Substitutions in a minibinder against a DUF3828 protein

The target is a DUF3828 domain-containing protein from Hafniaceae.

Target sequence: MILLFFISSPVFAVSDINNATKAALEFNKWYLQQIEKDVYPLLGNRSPEMSEYVTAETLGKLHKAVNSDDEFYDADFFTRSQDIEADWPKNVTVVSSDLDPVCLNVYVAYGKDMYHTVIDCMVKEKGKWKIQSVAQQAIVPNENLK

Starting minibinder: MLDRFEILEEKQLDDNYLLVKIRDKETGKEQYIIPEGSVKERWGTSLVRSDSKEEALELYERLR

Backbone model:
Amino acid sequence: MILLFFISSPVFAVSDINNATKAALEFNKWYLQQIEKDVYPLLGNRSPEMSEYVTAETLGKLHKAVNSDDEFYDADFFTRSQDIEADWPKNVTVVSSDLDPVCLNVYVAYGKDMYHTVIDCMVKEKGKWKIQSVAQQAIVPNENLK
Amino acid sequence: MLDRFEILEEKQLDDNYLLVKIRDKETGKEQYIIPEGSVKERWGTSLVRSDSKEEALELYERLR
């Protein structure tokens, strides 16, 4: 009898949120610490840790963009900023998460004031939650998000 | 993209963005989104999500 009700536990939703949140948090802390040390994981020898946190498709696109004559003047793909503030690497906070048709969004704030927020679009690649894309703001009509 | 979602409608808003009506097949809930990338290509999150078409368009006007 008890075994017939395994579906009564929504383990998928809880474990996915926890794993995606952990992955996004770990990446953002690591990435900001690299930049603080003047290490740029997409340049030079291309840090191998990127493949643990970022999808293969996205890394391919980023590596291609770095090698091209790209006139795009936007902020860093991951931090959505041209610079980082001194208090960001030690103050990374997951604020919330929600579901998009494409991905599981994890909202990550930088700094003690939590003013700068990025949205990591997390997807599952071979059983691991990884960053596919990053947005700086999404306007979502939800009483908790506004 | 999760297989639980389906695209019902698409409308070009401008050179860069589409308004997309989606249905969550598990709940039956319909929403309007403005993807940063492509739902069909399973790329990018939504800049806007709303249960209301009018609210989605209003929020989009704030981004312009």
């Amino acid at each position: 009898m008890i075994l017939l009700f395994f579906i009564s536990s929504p383990v998928f939703a809880v474990s996915d949120i926890n794993n995606a949140t952990k992955a996004a948090l770990e990446f953002n802390k690591w990435y900001l610490q690299q930049i603080e040390k003047d290490v740029y994981p997409l340049l030079g020898n291309r840090s191998p840790e990127m493949s643990e946190y970022v999808t293969a498709e996205t890394l391919g696109k980023l590596h291609k963009a770095v090698n091209s004559d790209d006139e795009f003047y936007d902020a860093d793909f991951f931090t959505r900023s041209q610079d980082i503030e001194a208090d960001w690497p030690k103050n990374v906070t997951v604020v919330s998460s929600d579901l998009d048709p494409v991905c599981l969004n994890v909202y990550v704030a930088y700094g003690k004031d939590m003013y700068h927020t990025v949205i990591d679009c997390m997807v599952k690649e071979k059983g691991k939650w990884k960053i596919q894309s990053v947005a700086q703001q999404a306007i979502v009509p939800n009483e908790n998000l506004k | 993209m999760l297989d639980r979602f389906e695209i019902l409608e698409e409308k070009q808003l401008d050179d860069n963005y589409l308004l997309v009506k989606i249905r969550d097949k598990e709940t039956g809930k319909e929403q309007y989104i403005i993807p940063e990338g492509s739902v069909k290509e399973r790329w990018g999150t939504s800049l806007v999500r709303s249960d209301s078409k009018e609210e989605a368009l209003e929020l989009y006007e704030r981004l312009r």

All structures and binding effects described here are inferred by computation, not observed.

1. Predicted affinity (S46N): a large decline from the template, the best design so far and here the starting minibinder. Binder loop residue S46 hydrogen-bonds to target D100 through both backbone and side chain. Asparagine may be too long to preserve this geometry, and the mutant cannot be placed reliably on the target.

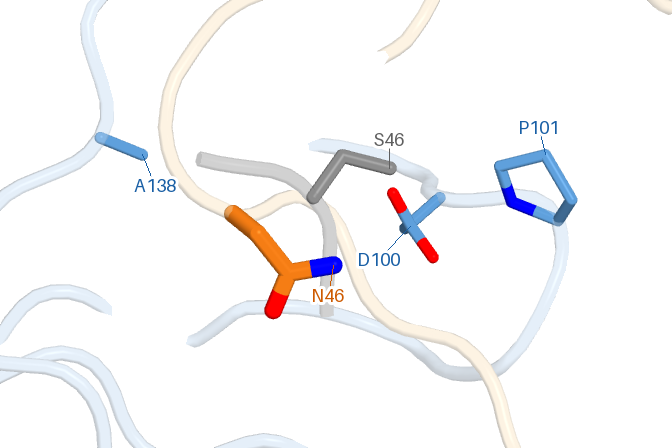
S46N overlaid on the template's pose near target D100, P101 and A138, with the old side chain gray, the new orange and target residues blue. In every panel, a dashed line is a polar contact in that particular model; the text follows the consensus of the predictions, so the two can differ.

2. By the model's reckoning, the S46A mutant is a much weaker binder than the template. Its binding mode is also uncertain. Alanine adds no bulk but removes the hydroxyl, suggesting that the side-chain bond to target D100 matters in itself.

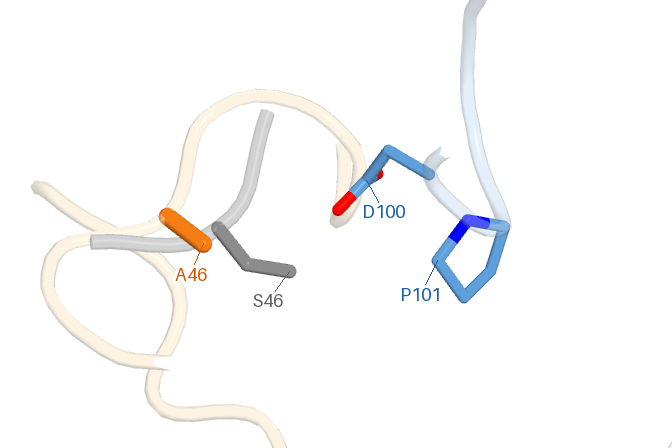
S46A overlaid on the template's pose near target D100 and P101.

3. With F5M, G44P and L59V in place, predicted binding is weaker than for the template. Binder M5, in the first strand, keeps phenylalanine's packing against target L99, D100 and P101. Proline in the loop lacks glycine's backbone bond to target Q132, while valine in the helix gives up leucine's contact with target I139 and only grazes A138. The binder also shifts, and no single substitution can be blamed.

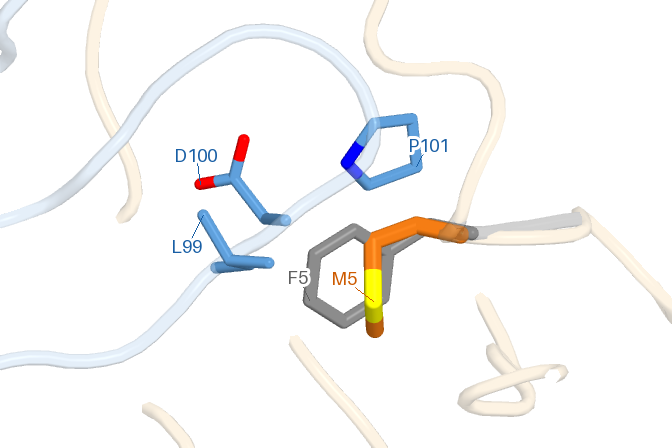
F5M beside target L99, D100 and P101, with the old binder overlaid on the new pose.

4. If L47K is made, the binder is expected to bind about equally well. Leucine, in the fourth strand, only brushes target Q137 and I139, and lysine is similarly distant from A135 and Q136. This side chain seems to contribute little, and the template stays.

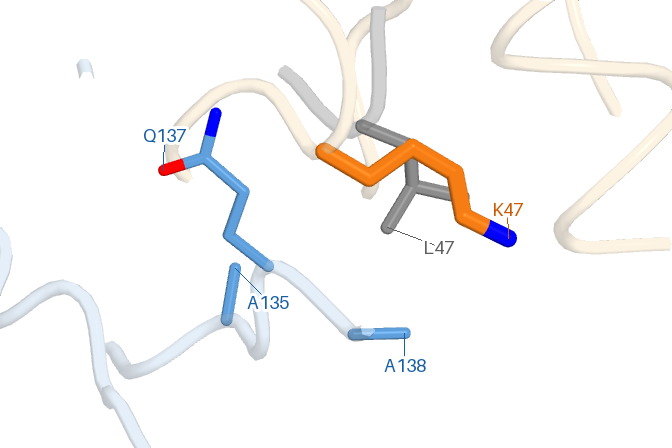
L47K near target A135, Q137 and A138.

5. Predicted affinity (T45I): a decline from the template. Binder T45, in a loop, hydrogen-bonds to target D100 and N105 and rests on C121. Isoleucine packs more widely, against target N105, I119, C121 and A135, but has no hydroxyl, and binder W43 leaves target E57 and T58. The added packing apparently fails to repay the lost bonds.

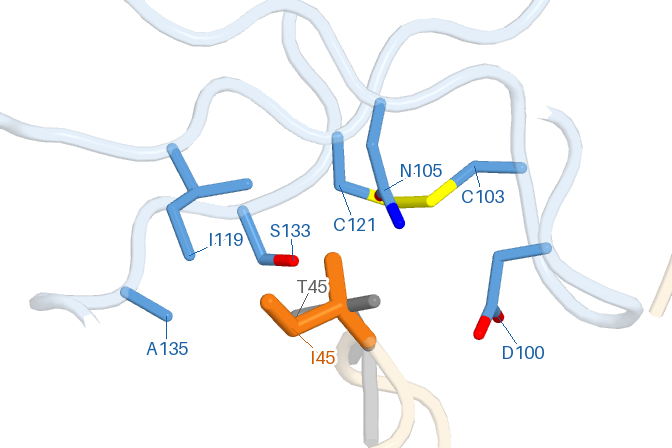
T45I among target D100, N105, I119, C121 and A135.

6. By the model's reckoning, the L47A mutant is about as good a binder as the template, which is retained. Alanine forms a backbone bond with target A138 in a shifted pose, where binder W43 trades target E57 and T58 for P101 and V102. Again, the leucine side chain looks dispensable.

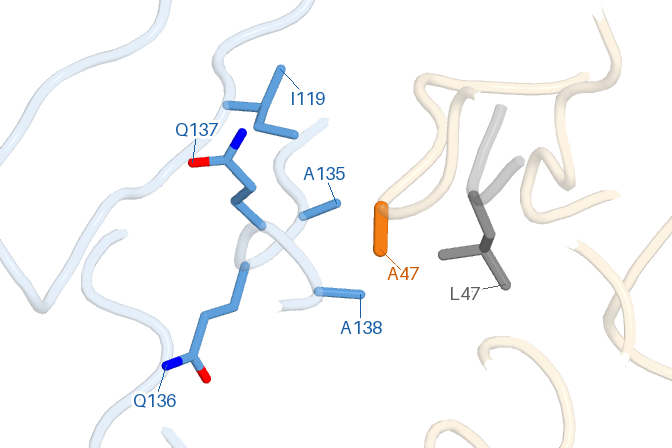
L47A near target A135, Q136, Q137 and A138.

7. With I33W in place, modelled binding is weaker than for the template. Binder I33, in the third strand, joins F5 and I22 in packing against target P101. Tryptophan may overcrowd this hydrophobic cluster, though the mutant's pose is too uncertain to tell.

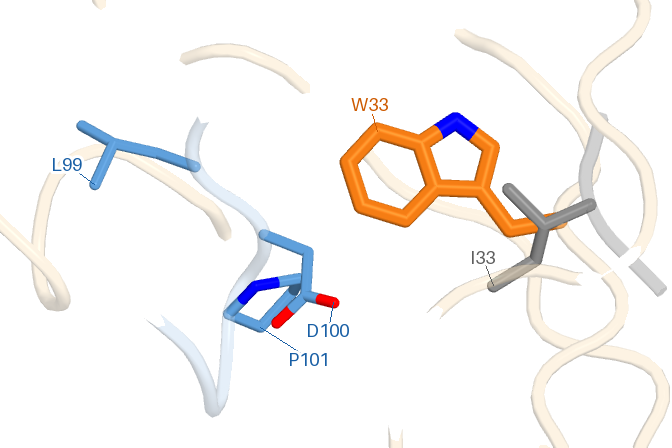
I33W near target L99, D100 and P101.

8. If R49F is made, the binder is predicted to bind far worse. Binder R49, in the fourth strand, forms salt bridges with target D98 and D100. Phenylalanine offers these carboxylates neither charge nor hydrogen bonds, which probably explains why no dependable pose emerges.

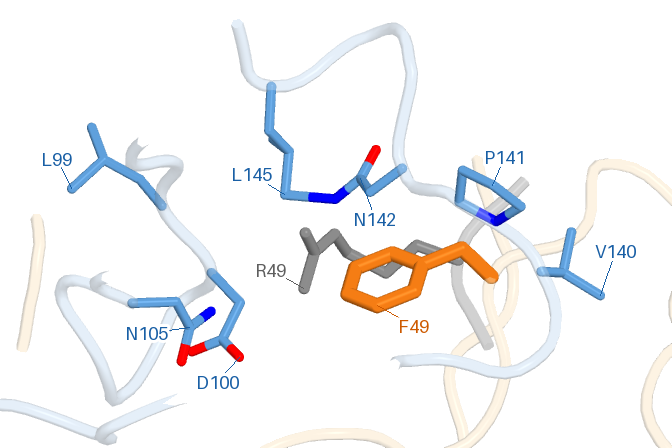
R49F near target L99, D100, N105 and V140.

9. Predicted affinity (S46E, R49K, L63F): a large decline from the template. Glutamate puts a negative charge where serine bonds to target D100, lysine lacks arginine's broad hydrogen-bonding group, and phenylalanine enlarges a helix residue resting on target I139. The mutant has no trustworthy pose. Position 46 is a suspect, but the effects cannot be separated.

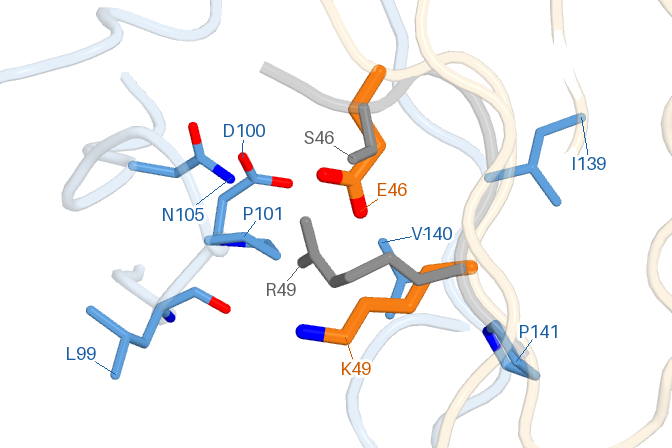
R49K and S46E overlaid on the template's pose near target D100, N105 and I139.

10. By the model's reckoning, the L2K mutant is a weaker binder than the template. Binder L2, in the N-terminal loop, makes a backbone bond with target P101. Lysine holds no lasting contact, the pose shifts, and binder M1 also leaves P101. A nonpolar side chain may help seat this loop.

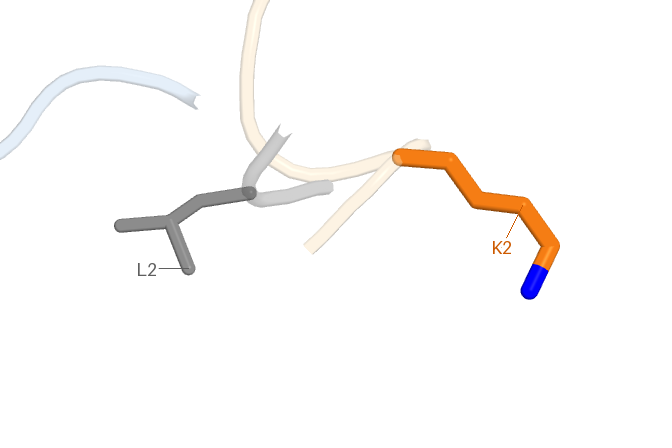
L2K, with the old binder overlaid on the new pose and no target residue close enough to draw.

11. With D51M in place, predicted binding is much weaker than for the template, and the binding mode is unresolved. Binder D51 lies in a loop without stable target contacts, so the template's interface does not explain the loss. Aspartate may help shape the loop.

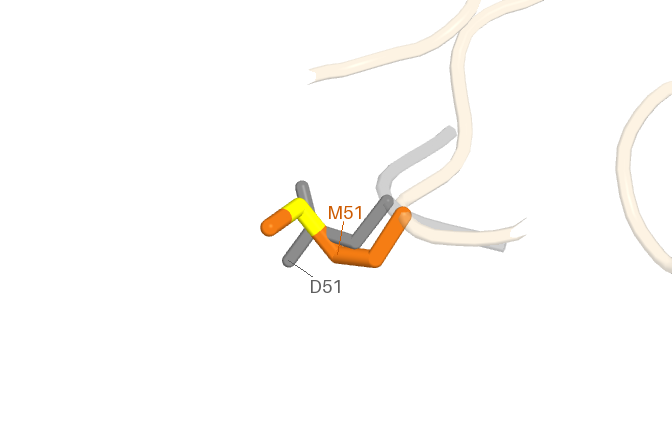
D51M overlaid on the template's pose, with no target residue close enough to draw.

12. If S46L is made, the binder is expected to bind worse. Leucine cannot replace the side-chain bond to target D100, and the pose is again unreliable. The decline is smaller than with asparagine or alanine, but all three point to a need for serine's short, polar side chain.

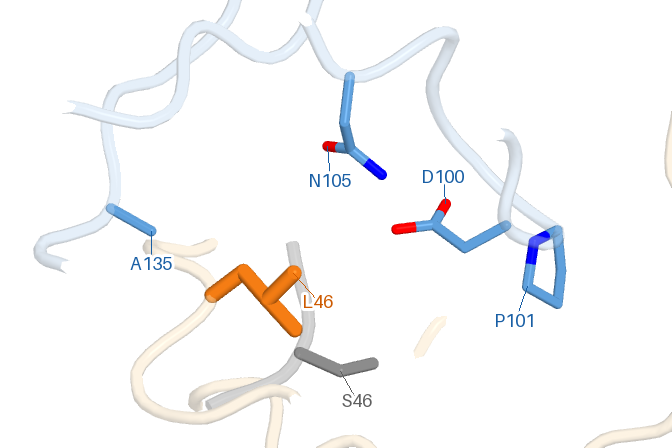
S46L near target D100, P101, N105 and A135.

13. Predicted affinity (L2R, S46D, R49K): a large decline from the template. These substitutions alter the binder's contacts with target P101, D100 and D98 together, and no convincing pose results. Repulsion between binder D46 and target D100 is plausible, though this mutant does not isolate it.

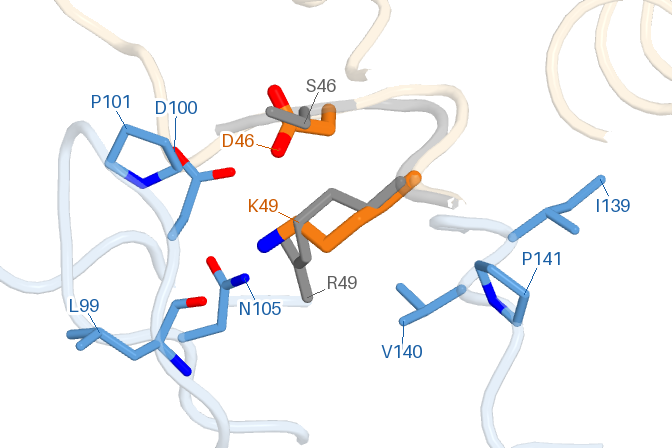
R49K and S46D overlaid on the template's pose near target D100, N105 and I139.

14. By the model's reckoning, the E10A mutant is a much stronger binder than the template, and it becomes the new template. Neither glutamate nor alanine at this first-strand position keeps contact with the target. The pose shifts, however: binder L2 gains packing on target V102, C103 and V123, while binder R42 loses its backbone bond to Q132 and binder W43 leaves E57 and T58. The benefit seems indirect, and the contacts do not reveal its cause.

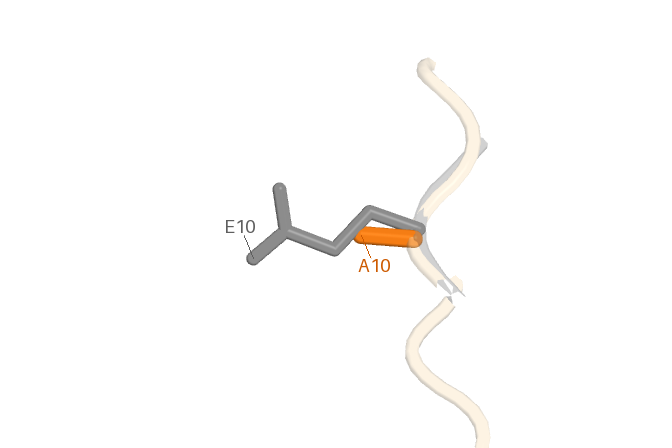
E10A, with the old binder overlaid on the new pose and no target residue close enough to draw.

15. With Q31W, S46Y and R49T added to the E10A template, modelled binding is much weaker. Binder Q31, in the third strand, has no persistent target contact here. Tyrosine replaces the serine bonded to target D100, and threonine removes the salt bridge to that same aspartate. Disruption at D100 could explain the uncertain pose, although tryptophan may contribute.

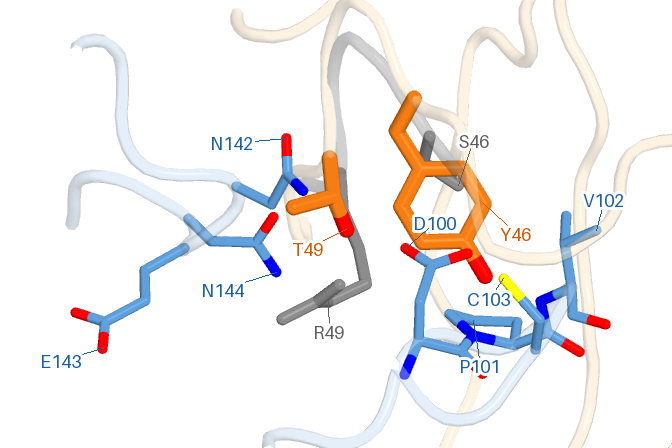
R49T and S46Y overlaid on the template's pose near target D100, P101 and N142.

16. If K21L, V39A and K40E are made, the binder is predicted to bind far better, and this mutant becomes the template. None of the new residues, L21 in the second strand or A39 and E40 in a loop, touches the target steadily, and the old K40 only skims target K61. Elsewhere, binder R4 gains packing on target L99 and binder Q31 on P101 and L145, while binder L2 leaves V123 and W129. Removing positive charge near target K61 might help, but no substitution can be credited alone.

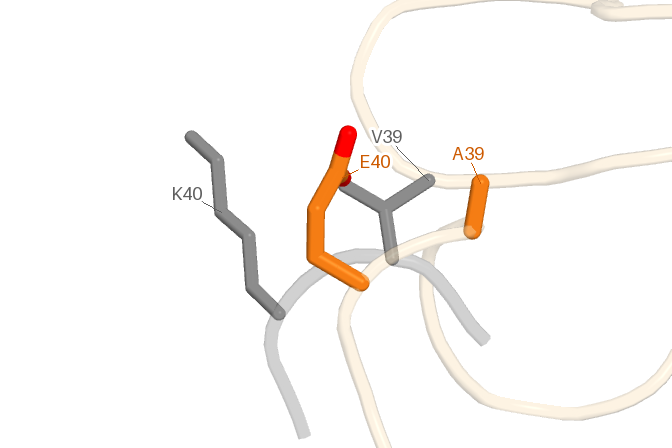
K40E and V39A, with no target residue close enough to draw.

17. Predicted affinity (M1F, L2F, R42M): a large decline from the template. Binder M1 packs against target P101, and binder L2 bonds to the P101 backbone and rests on C103. Binder R42, in a loop, now forms a salt bridge with target E57. Aromatic rings may crowd the N-terminus, and methionine cannot keep the bridge. With no credible pose, the cause remains open.

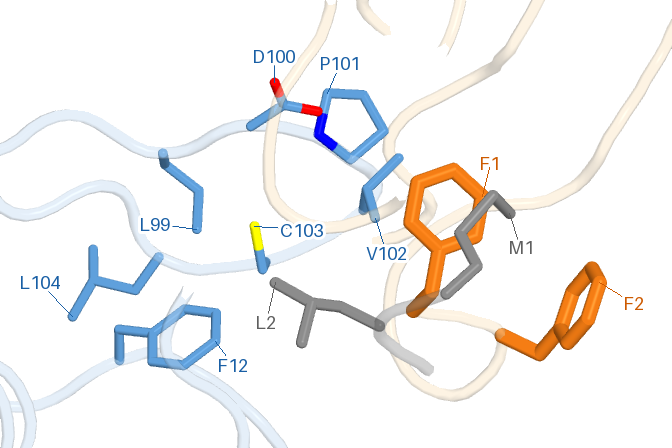
L2F and M1F overlaid on the template's pose near target P101, V102 and C103.

The best design overall is mutant 16, which carries E10A, K21L, V39A and K40E and is predicted to bind far better than the start, with a confidently modelled interface.

Final minibinder: MLDRFEILEAKQLDDNYLLVLIRDKETGKEQYIIPEGSAEERWGTSLVRSDSKEEALELYERLR

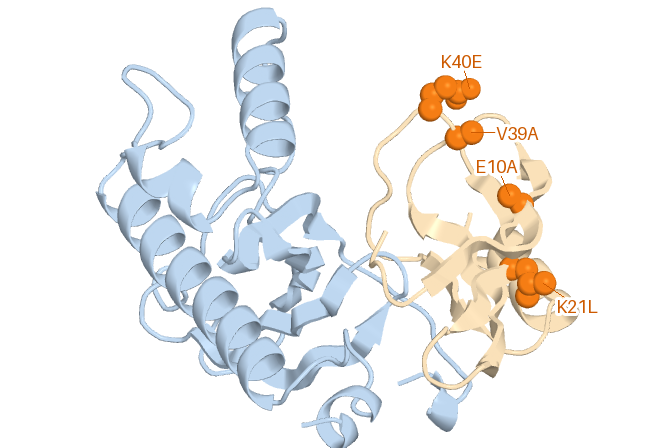
The final complex, with the target pale blue, the binder pale orange and side chains that differ from the start as orange spheres.

The predictions favor a binder that meets target D98, D100 and N105 with closely fitted polar groups: serine at position 46, arginine at 49 and threonine at 45. They favor nonpolar packing around target P101, supplied by binder M1, F5, I22 and I33, with L2 bonding to its backbone. In the final model, binder L47 and R49 make backbone bonds with target I139, and binder L59 and L63 pack against it. Binder R42 pairs with target E57, W43 rests on target V102, and D51 hydrogen-bonds to target N142.

The predictions argue against replacing S46, trading T45, R49 or D51 for hydrophobic residues, putting tryptophan at position 33, or putting lysine at position 2. Position 47 tolerates lysine or alanine in the starting design. The computed gains come from substitutions with no steady target contact of their own, so the favored course is to preserve the contacts at D100 and P101 and vary the binder beyond them, checking each change.